Researcher: The starting design is a 71-residue minibinder against 2-amino-4-hydroxy-6-hydroxymethyldihydropteridine diphosphokinase, a folate pathway enzyme, from a Gammaproteobacteria bacterium.

Target: MSTSSRHQVFLSIGSNIDAEANIRSVLIRLRDIDREMTSSRVYRSEAMGFNGPPFLNLVTGIRTGKSLQDLSSHLKAIEREHGRAEGLQKNSSRTLDIDILLYDDLAGQHSGIELPRPEIRLNAYVLRPFAELKPLLKLPGTGDTLEAMWQSFDQSSQPLIEVSVE

Starting binder: SREREEEAKRLFARLKELIEEFEAAGGDEARKRELAEEARRVLRRLEALGSPASELQKYAQFMRGIKMVLR

The two are predicted to dock like this:
């Protein structure tokens, strides 16, 4: 069967507008891709320095036979379903962000996507939930596990609060 | 290389200028978008040059803000 051709993918999911409902909705849609989808807990962070409601973020793991390009297109369609696209001005914001963090062990620029996604190393709202989900995973080209990266991260510089989203 | 190090220095200096200009723009959303687009290009180049994560993490708040402006 095609299980040997399925790709391991990790996604960062975030929302700061109707965030709980949008996160629940997107997780349902992602289970259509992989019924065995795994998820981290959800974390809240403030949009400090910018006006806006707090963000909710999590990381998911899925396996899929889709190519990187096809998966990216599908995820963008899911974002549009949750956007405010109808007759909206050019300044309308999306209510949902889905970013591909890893696609197998690909590194570099592929189909307009940088892999591994830089936010993994730079942003607590990605690293904390990802390290929770896959503590022993090592990014392509690095010797440190995600857990080690999180332990060495200056965590107080980017505060997070675990929250429940049912 | 020394050429890459000098480019990174120039880009970090430009990034600091962009942060100041972004804050100074106040409610000028068109100006903020213009600055955010340049900042995104600068950050991508700094990453491509291999800048240390510890240096780039100092700009995490700004990185999130420009993402919000540009989405």
């Amino acid at each position: 069967m095609s299980t040997s051709s399925r790709h391991q993918v990790f996604l960062s999911i975030g929302s700061n507008i109707d965030a709980e409902a949008n996160i629940r909705s997107v997780l349902i849609r992602l289970r259509d891709i992989d019924r065995e989808m795994t998820s981290s807990r959800v974390y809240r962070s403030e949009a400090m320095g910018f006006n806006g409601p707090p963000f909710l973020n999590l990381v998911t793991g899925i396996r899929t036979g889709k190519s990187l390009q096809d998966l990216s297109s599908h995820l963008k369609a899911i974002e549009r379903e949750h956007g405010r696209a109808e007759g909206l001005q050019k300044n309308s914001s999306r209510t949902l962000d889905i970013d591909i963090l890893l696609y197998d062990d690909l590194a570099g620029q592929h189909s307009g996507i940088e892999l591994p996604r830089p936010e993994i190393r730079l942003n607590a709202y990605v690293l904390r939930p990802f390290a929770e989900l896959k503590p022993l995973l090592k990014l392509p080209g690095t010797g440190d596990t995600l857990e080690a990266m999180w332990q060495s991260f200056d965590q107080s510089s980017q505060p997070l609060i675990e929250v429940s989203v049912e | 290389s020394r050429e890459r190090e000098e480019e990174a220095k120039r880009l970090f200096a430009r990034l600091k200028e962009l942060i100041e200009e972004f804050e100074a723009a106040g409610g000028d959303e068109a100006r903020k978008r213009e600055l955010a687009e340049e900042a995104r290009r600068v950050l991508r180049r700094l990453e491509a040059l291999g800048s240390p994560a510890s240096e780039l993490q100092k700009y995490a708040q700004f990185m999130r803000g420009i993402k919000m402006v540009l989405r």

How does it sit?

Modeller: Every structure and binding outcome here is computed, not measured. The binder mainly uses its third helix, where Leu56, Gln57 and Met63 gather around the target's Leu122, and Arg64 and Met68 lie against the target's Phe55. Near the binder's end, Lys67 and Arg71 pair with the target's Asp99 and Asp97. This design is our first reference.

Researcher: What about tyrosine in place of Arg40, with isoleucine in place of Met63?

Modeller: Arg40, on the second helix, has no stable contact, while Met63 rests on the target's Leu122. The pair is predicted to strengthen binding and becomes the reference. Ile63 stays on Leu122, and Tyr40 lies against the target's Glu114, Arg117 and Pro118, hydrogen bonding to Arg117 and Glu119. The pose shifts, bringing the binder's Arg44 onto Glu114 and its Phe22 off the target's Phe50. A ring with a hydroxyl plausibly suits this partly polar patch, though neither swap can be credited alone.

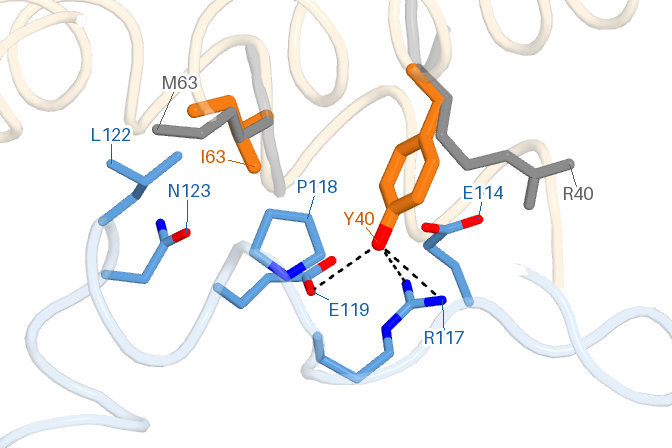
Tyrosine in place of Arg40 and isoleucine in place of Met63 near the target's Arg117, Pro118, Glu119 and Leu122, with the old binder laid onto the new pose, old side chains gray, new ones orange and target residues blue. The close-ups each come from a single predicted structure, whose polar contacts are dashed; the description keeps to bonds found in a majority of the models.

Researcher: And methionine in place of Gln57, with phenylalanine in place of Arg71?

Modeller: Gln57 hydrogen bonds to the backbone of the target's Arg121 and touches Leu122 and Phe153. Arg71, in the terminal loop, forms salt bridges with the target's Glu79, Asp97 and Asp99. Predicted binding is far weaker, and no reliable pose emerges. Both swaps remove polar groups that had partners, so either could be responsible.

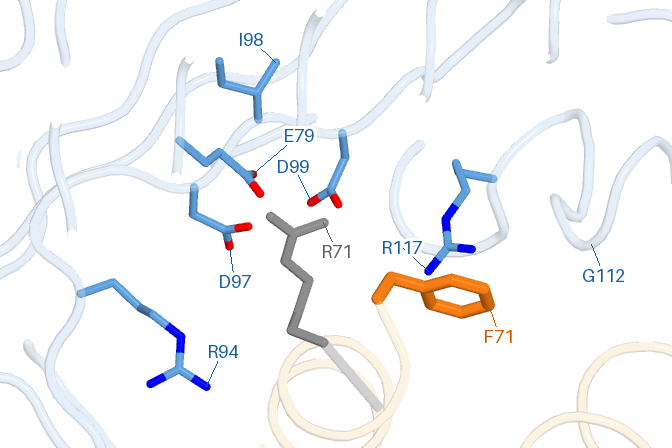
Phenylalanine in place of Arg71 near the target's Glu79, Asp97 and Asp99, with the variant laid onto the earlier pose.

Researcher: How about isoleucine in place of Tyr40, with tyrosine in place of Glu47?

Modeller: Tyr40 holds the target's Arg117 and Glu119, and Glu47, also on the second helix, now has a salt bridge to the target's Arg121. This variant is predicted to weaken binding. Tyr47 meets Pro118 and Arg121, but Ile40 finds no lasting partner, and the pose moves, separating the binder's Arg44 from Glu114. Losing Tyr40's hydrogen bonds may matter, but the two effects cannot be separated.

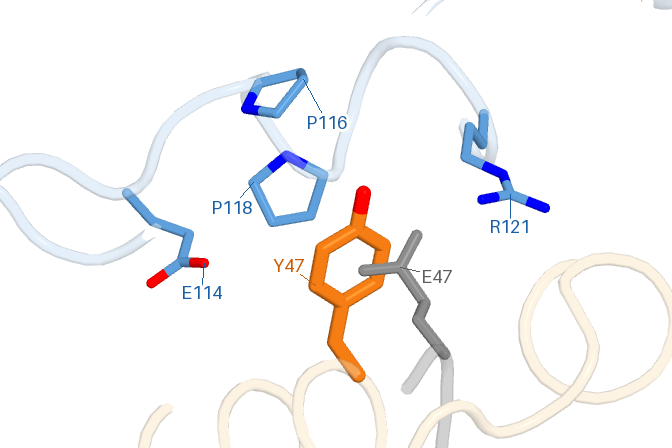
Tyrosine in place of Glu47 near the target's Pro118 and Arg121.

Researcher: What does alanine in place of Gly65 do?

Modeller: Gly65 sits in the third helix without a regular target contact. Predicted binding is stronger, so the swap joins the reference. Ala65 has no regular contact either, leaving the gain unexplained by the interface. Alanine favors helices more than glycine does, so it may steady the binding helix.

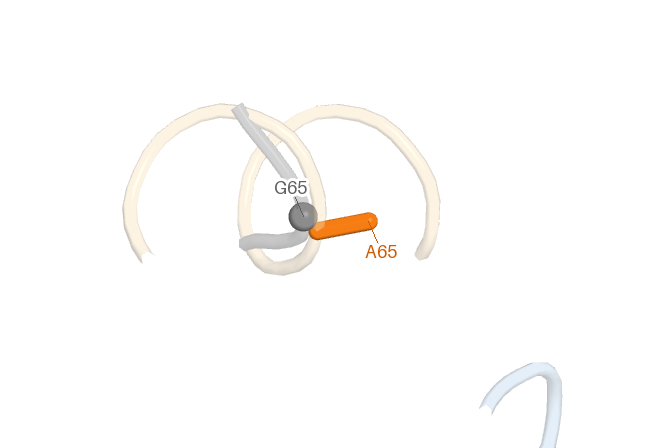
Alanine in place of Gly65, with no target residue close enough to draw.

Researcher: Asparagine in place of Arg44?

Modeller: Arg44, on the second helix, lies against the target's Glu114 in a salt bridge. The swap is predicted to weaken binding greatly. Asn44 still hydrogen bonds to Glu114, but the binder's Ala60 and Met68 lose touch with the target's Gln158 and Ser92. A short neutral amide probably cannot replace arginine's charge and reach.

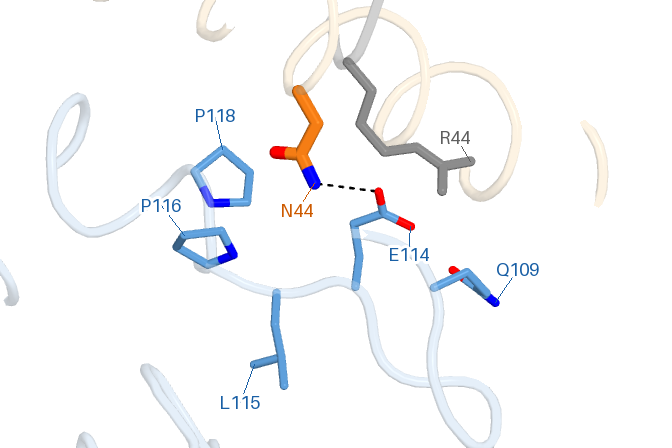
Asparagine in place of Arg44 near the target's Glu114.

Researcher: Isoleucine in place of Lys67?

Modeller: Lys67 bridges the target's Asp97 and Asp99 and touches Glu119. Predicted binding is much weaker. Ile67 keeps only the Glu119 contact, and the binder's Tyr40 loses its hydrogen bond to Arg117. The likely cost is putting a hydrocarbon beside acids that had a positive partner.

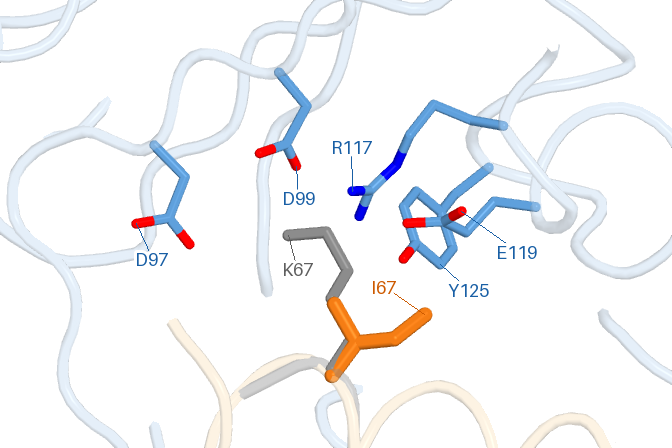
Isoleucine in place of Lys67 near the target's Asp97, Asp99 and Glu119.

Researcher: What happens with valine in place of Glu47?

Modeller: Glu47 pairs with the target's Arg121, and with valine there, predicted binding is weaker. Val47 only grazes Pro118 and Arg121. It seems too short to repay the lost salt bridge with good packing.

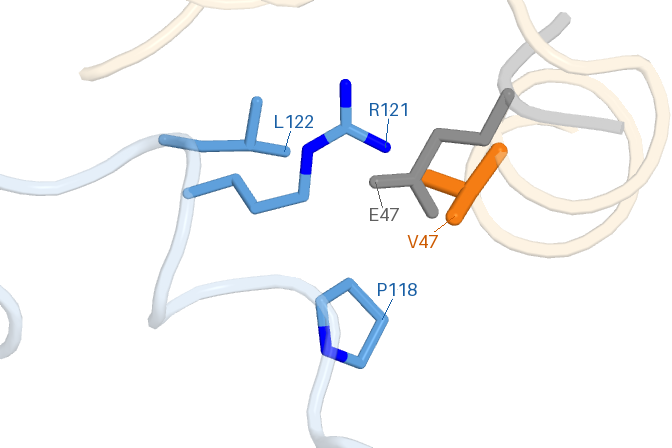
Valine in place of Glu47 near the target's Pro118, Arg121 and Leu122.

Researcher: And lysine in place of Leu56?

Modeller: Leu56 nestles against the target's Leu122. This swap is predicted to weaken binding sharply, and the binder has no dependable placement. Pressing a charge against that hydrophobic side chain is probably costly.

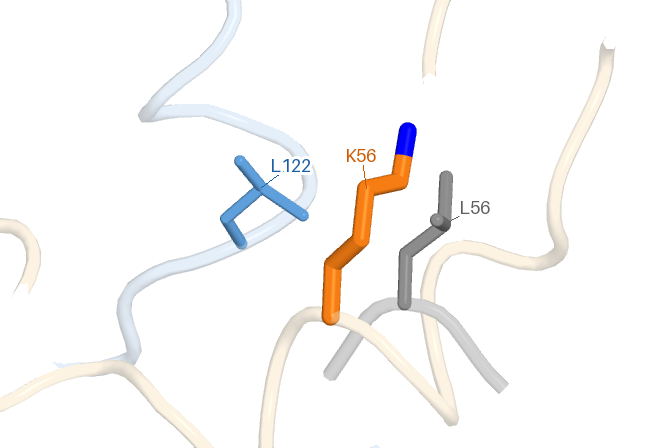
Lysine in place of Leu56 beside the target's Leu122.

Researcher: Aspartate in place of Glu29?

Modeller: Glu29, on the second helix, hydrogen bonds to Asn91 in a target loop. Predicted binding is essentially unchanged, and the reference keeps glutamate. The shorter Asp29 hardly reaches Asn91, suggesting that this bond contributes little.

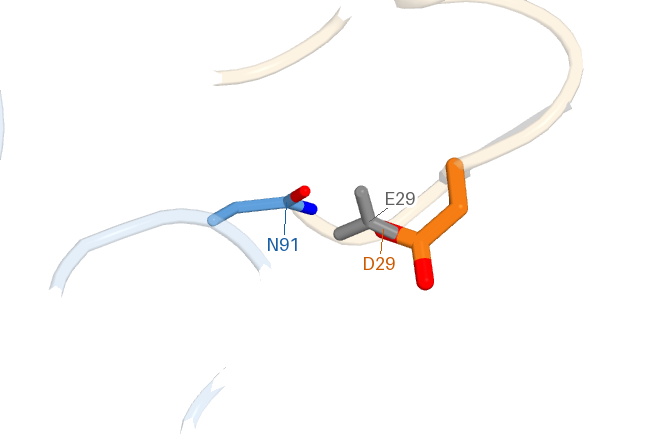
Aspartate in place of Glu29 near the target's Asn91.

Researcher: What about tryptophan in place of Gln57?

Modeller: Gln57 binds the backbone of the target's Arg121 while fitting against Leu122 and Phe153. Predicted binding is far weaker, with no trustworthy pose. Tryptophan is bulky and, like the earlier methionine, lacks the amide, so this spot probably needs a slim hydrogen-bonding side chain.

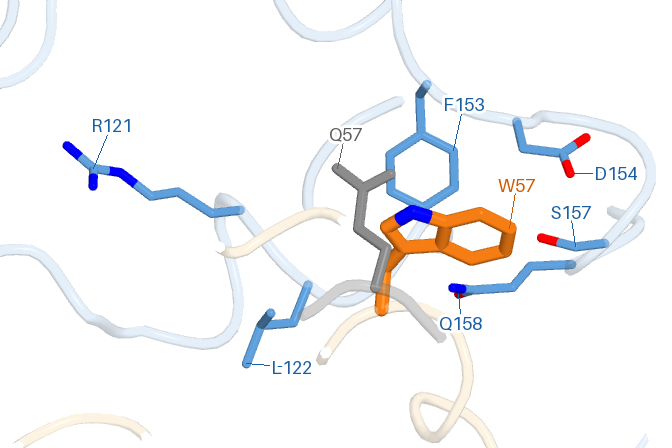
Tryptophan in place of Gln57 near the target's Arg121, Leu122 and Phe153.

Researcher: Glutamine in place of Ser51, together with histidine in place of Val69?

Modeller: Ser51, in a binder loop, has no consistent contact, and Val69, on the third helix, just brushes the target's Asn91. Together the swaps are predicted to weaken binding. Gln51 finds no partner and His69 still only brushes Asn91, so the contacts explain neither the loss nor which swap causes it.

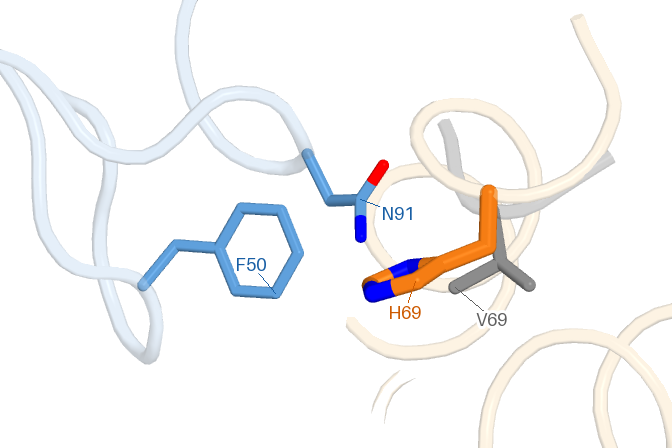
Histidine in place of Val69 near the target's Phe50 and Asn91.

Researcher: And phenylalanine in place of Val69?

Modeller: Val69 has only that faint contact with the target's Asn91. With phenylalanine, predicted binding is weaker. Phe69 skims the target's Arg94, and the neighboring binder residue Met68 leaves Ser92. A ring here may disturb the fit against this target loop while adding little.

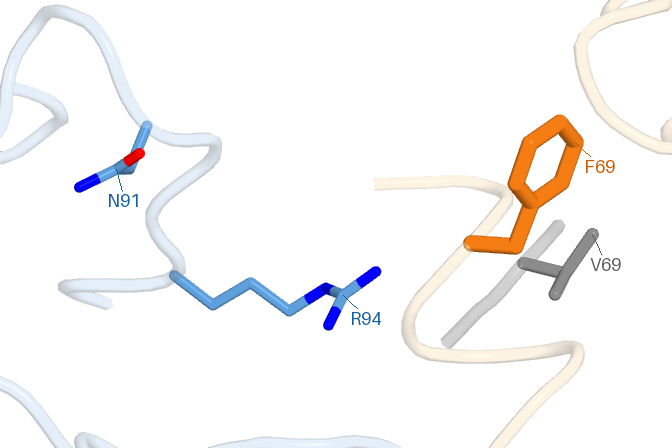
Phenylalanine in place of Val69 near the target's Asn91 and Arg94.

Researcher: Glutamate in place of Arg64?

Modeller: Arg64 hydrogen bonds to the target's Ser45 and Asn57 and lies among Phe50, Phe55 and Tyr125. The swap is predicted to weaken binding severely, leaving the pose uncertain. Arginine's flat, positive tip can donate hydrogen bonds and sit against aromatic rings, a combination that the shorter, negative glutamate presumably cannot match.

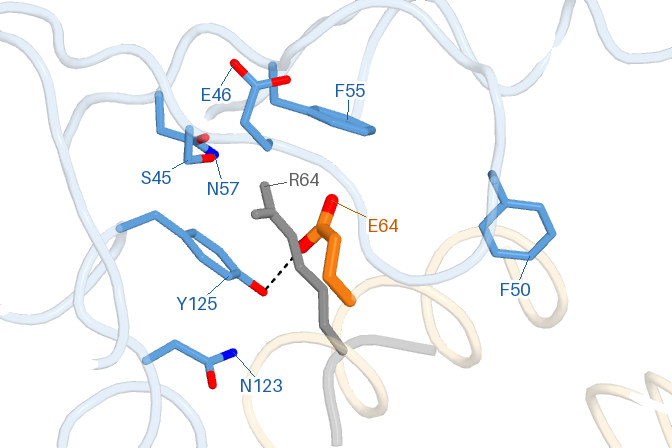
Glutamate in place of Arg64 near the target's Ser45, Phe55, Asn57 and Tyr125.

Researcher: How about leucine in place of Ala60, with methionine in place of Gln61?

Modeller: Ala60 touches the target's Gln158, and its backbone hydrogen bonds to Asn123. Gln61 rests on the target's Met48. Predicted binding is much weaker, without a credible pose. Leucine may crowd a spot where the helix comes close to the target, but the methionine could also be responsible.

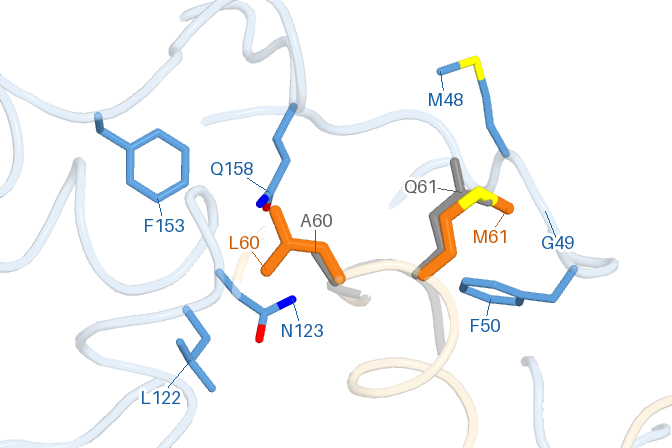
Leucine in place of Ala60 and methionine in place of Gln61 near the target's Met48, Asn123 and Gln158, with the variant laid onto the earlier pose.

Researcher: Aspartate in place of Glu47?

Modeller: Glu47 has its salt bridge to the target's Arg121. Shortening it is predicted to weaken binding. Asp47 keeps the bridge, although the binder's Met68 loses Ser92, so the local contacts don't account for the result. Aspartate's poorer fit in helices may contribute.

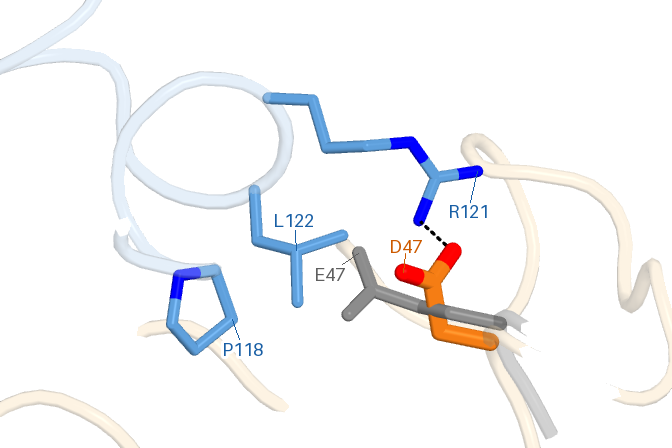
Aspartate in place of Glu47 near the target's Pro118 and Arg121.

Researcher: Glutamate in place of Ile63?

Modeller: Ile63 leans on the target's Leu122. Predicted binding is far weaker, and no pose is convincing. Methionine and isoleucine both sit against that leucine, whereas glutamate would probably bury a charge there, near the target's similarly charged Glu119.

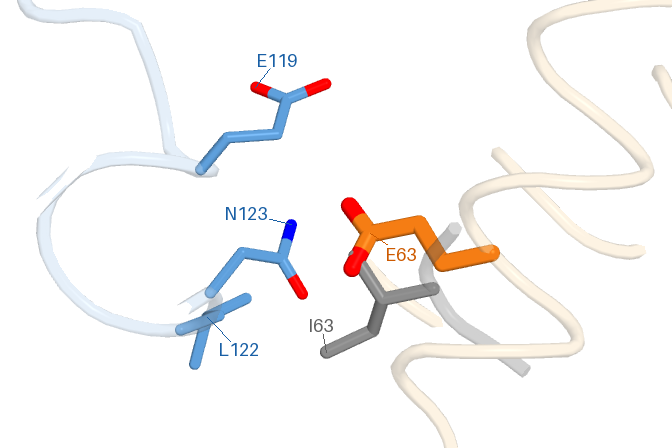
Glutamate in place of Ile63 near the target's Glu119, Leu122 and Asn123.

Researcher: And leucine in place of Glu47?

Modeller: Glu47's partner is still the target's Arg121. The swap is predicted to strengthen binding and enters the reference. Leu47 gives up the salt bridge but settles onto the target's Pro118 and Leu122. Leucine reaches farther than valine and suits helices better, which may explain why its packing outweighs the lost charge pair.

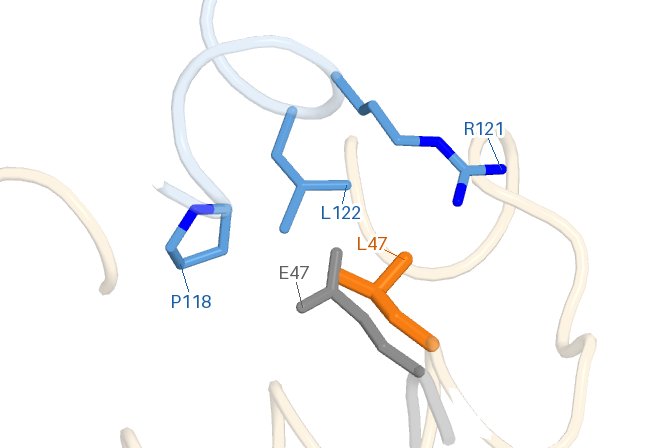
Leucine in place of Glu47 near the target's Pro118, Arg121 and Leu122.

Researcher: Which design is best overall?

Modeller: The one carrying Tyr40, Leu47, Ile63 and Ala65. Its predicted binding is far stronger than the starting design's, and its interface is modelled with confidence.

Final binder: SREREEEAKRLFARLKELIEEFEAAGGDEARKRELAEEAYRVLRRLLALGSPASELQKYAQFIRAIKMVLR

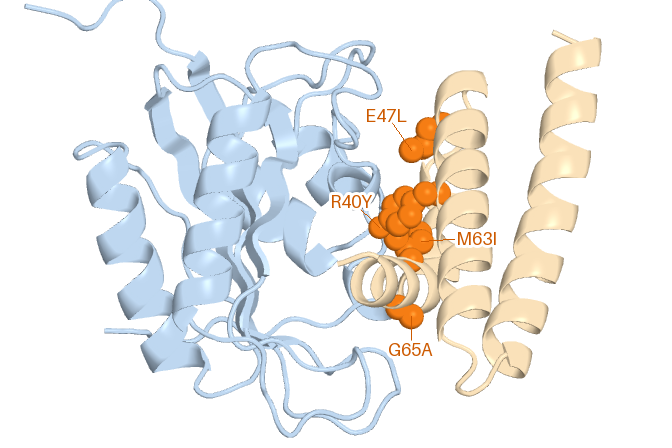
The whole final complex, with the target pale blue, the binder pale orange and side chains that differ from the start as orange spheres.

Researcher: So what does this target want from a binder?

Modeller: The predictions favor hydrophobic side chains around the target's Leu122, supplied by the binder's Leu47, Leu56 and Ile63. They favor positive charges at binder positions 44, 67 and 71, facing the target's Glu114 and its Glu79, Asp97 and Asp99 cluster. Hydrogen bonds combine with packing at the binder's Arg64, Gln57 and Tyr40, while Met68 covers the target's Phe55 and the loop from Asn91 to Arg94. Alanine suits binder position 65 and probably 60, though the evidence for positions 40, 60 and 71 comes only from paired swaps.

On the binder, the predictions argue against charges at 56 or 63, removing the positive charge at 44, 64 or 67, bulk at 57, rings at 69, and short side chains such as valine or aspartate at 47.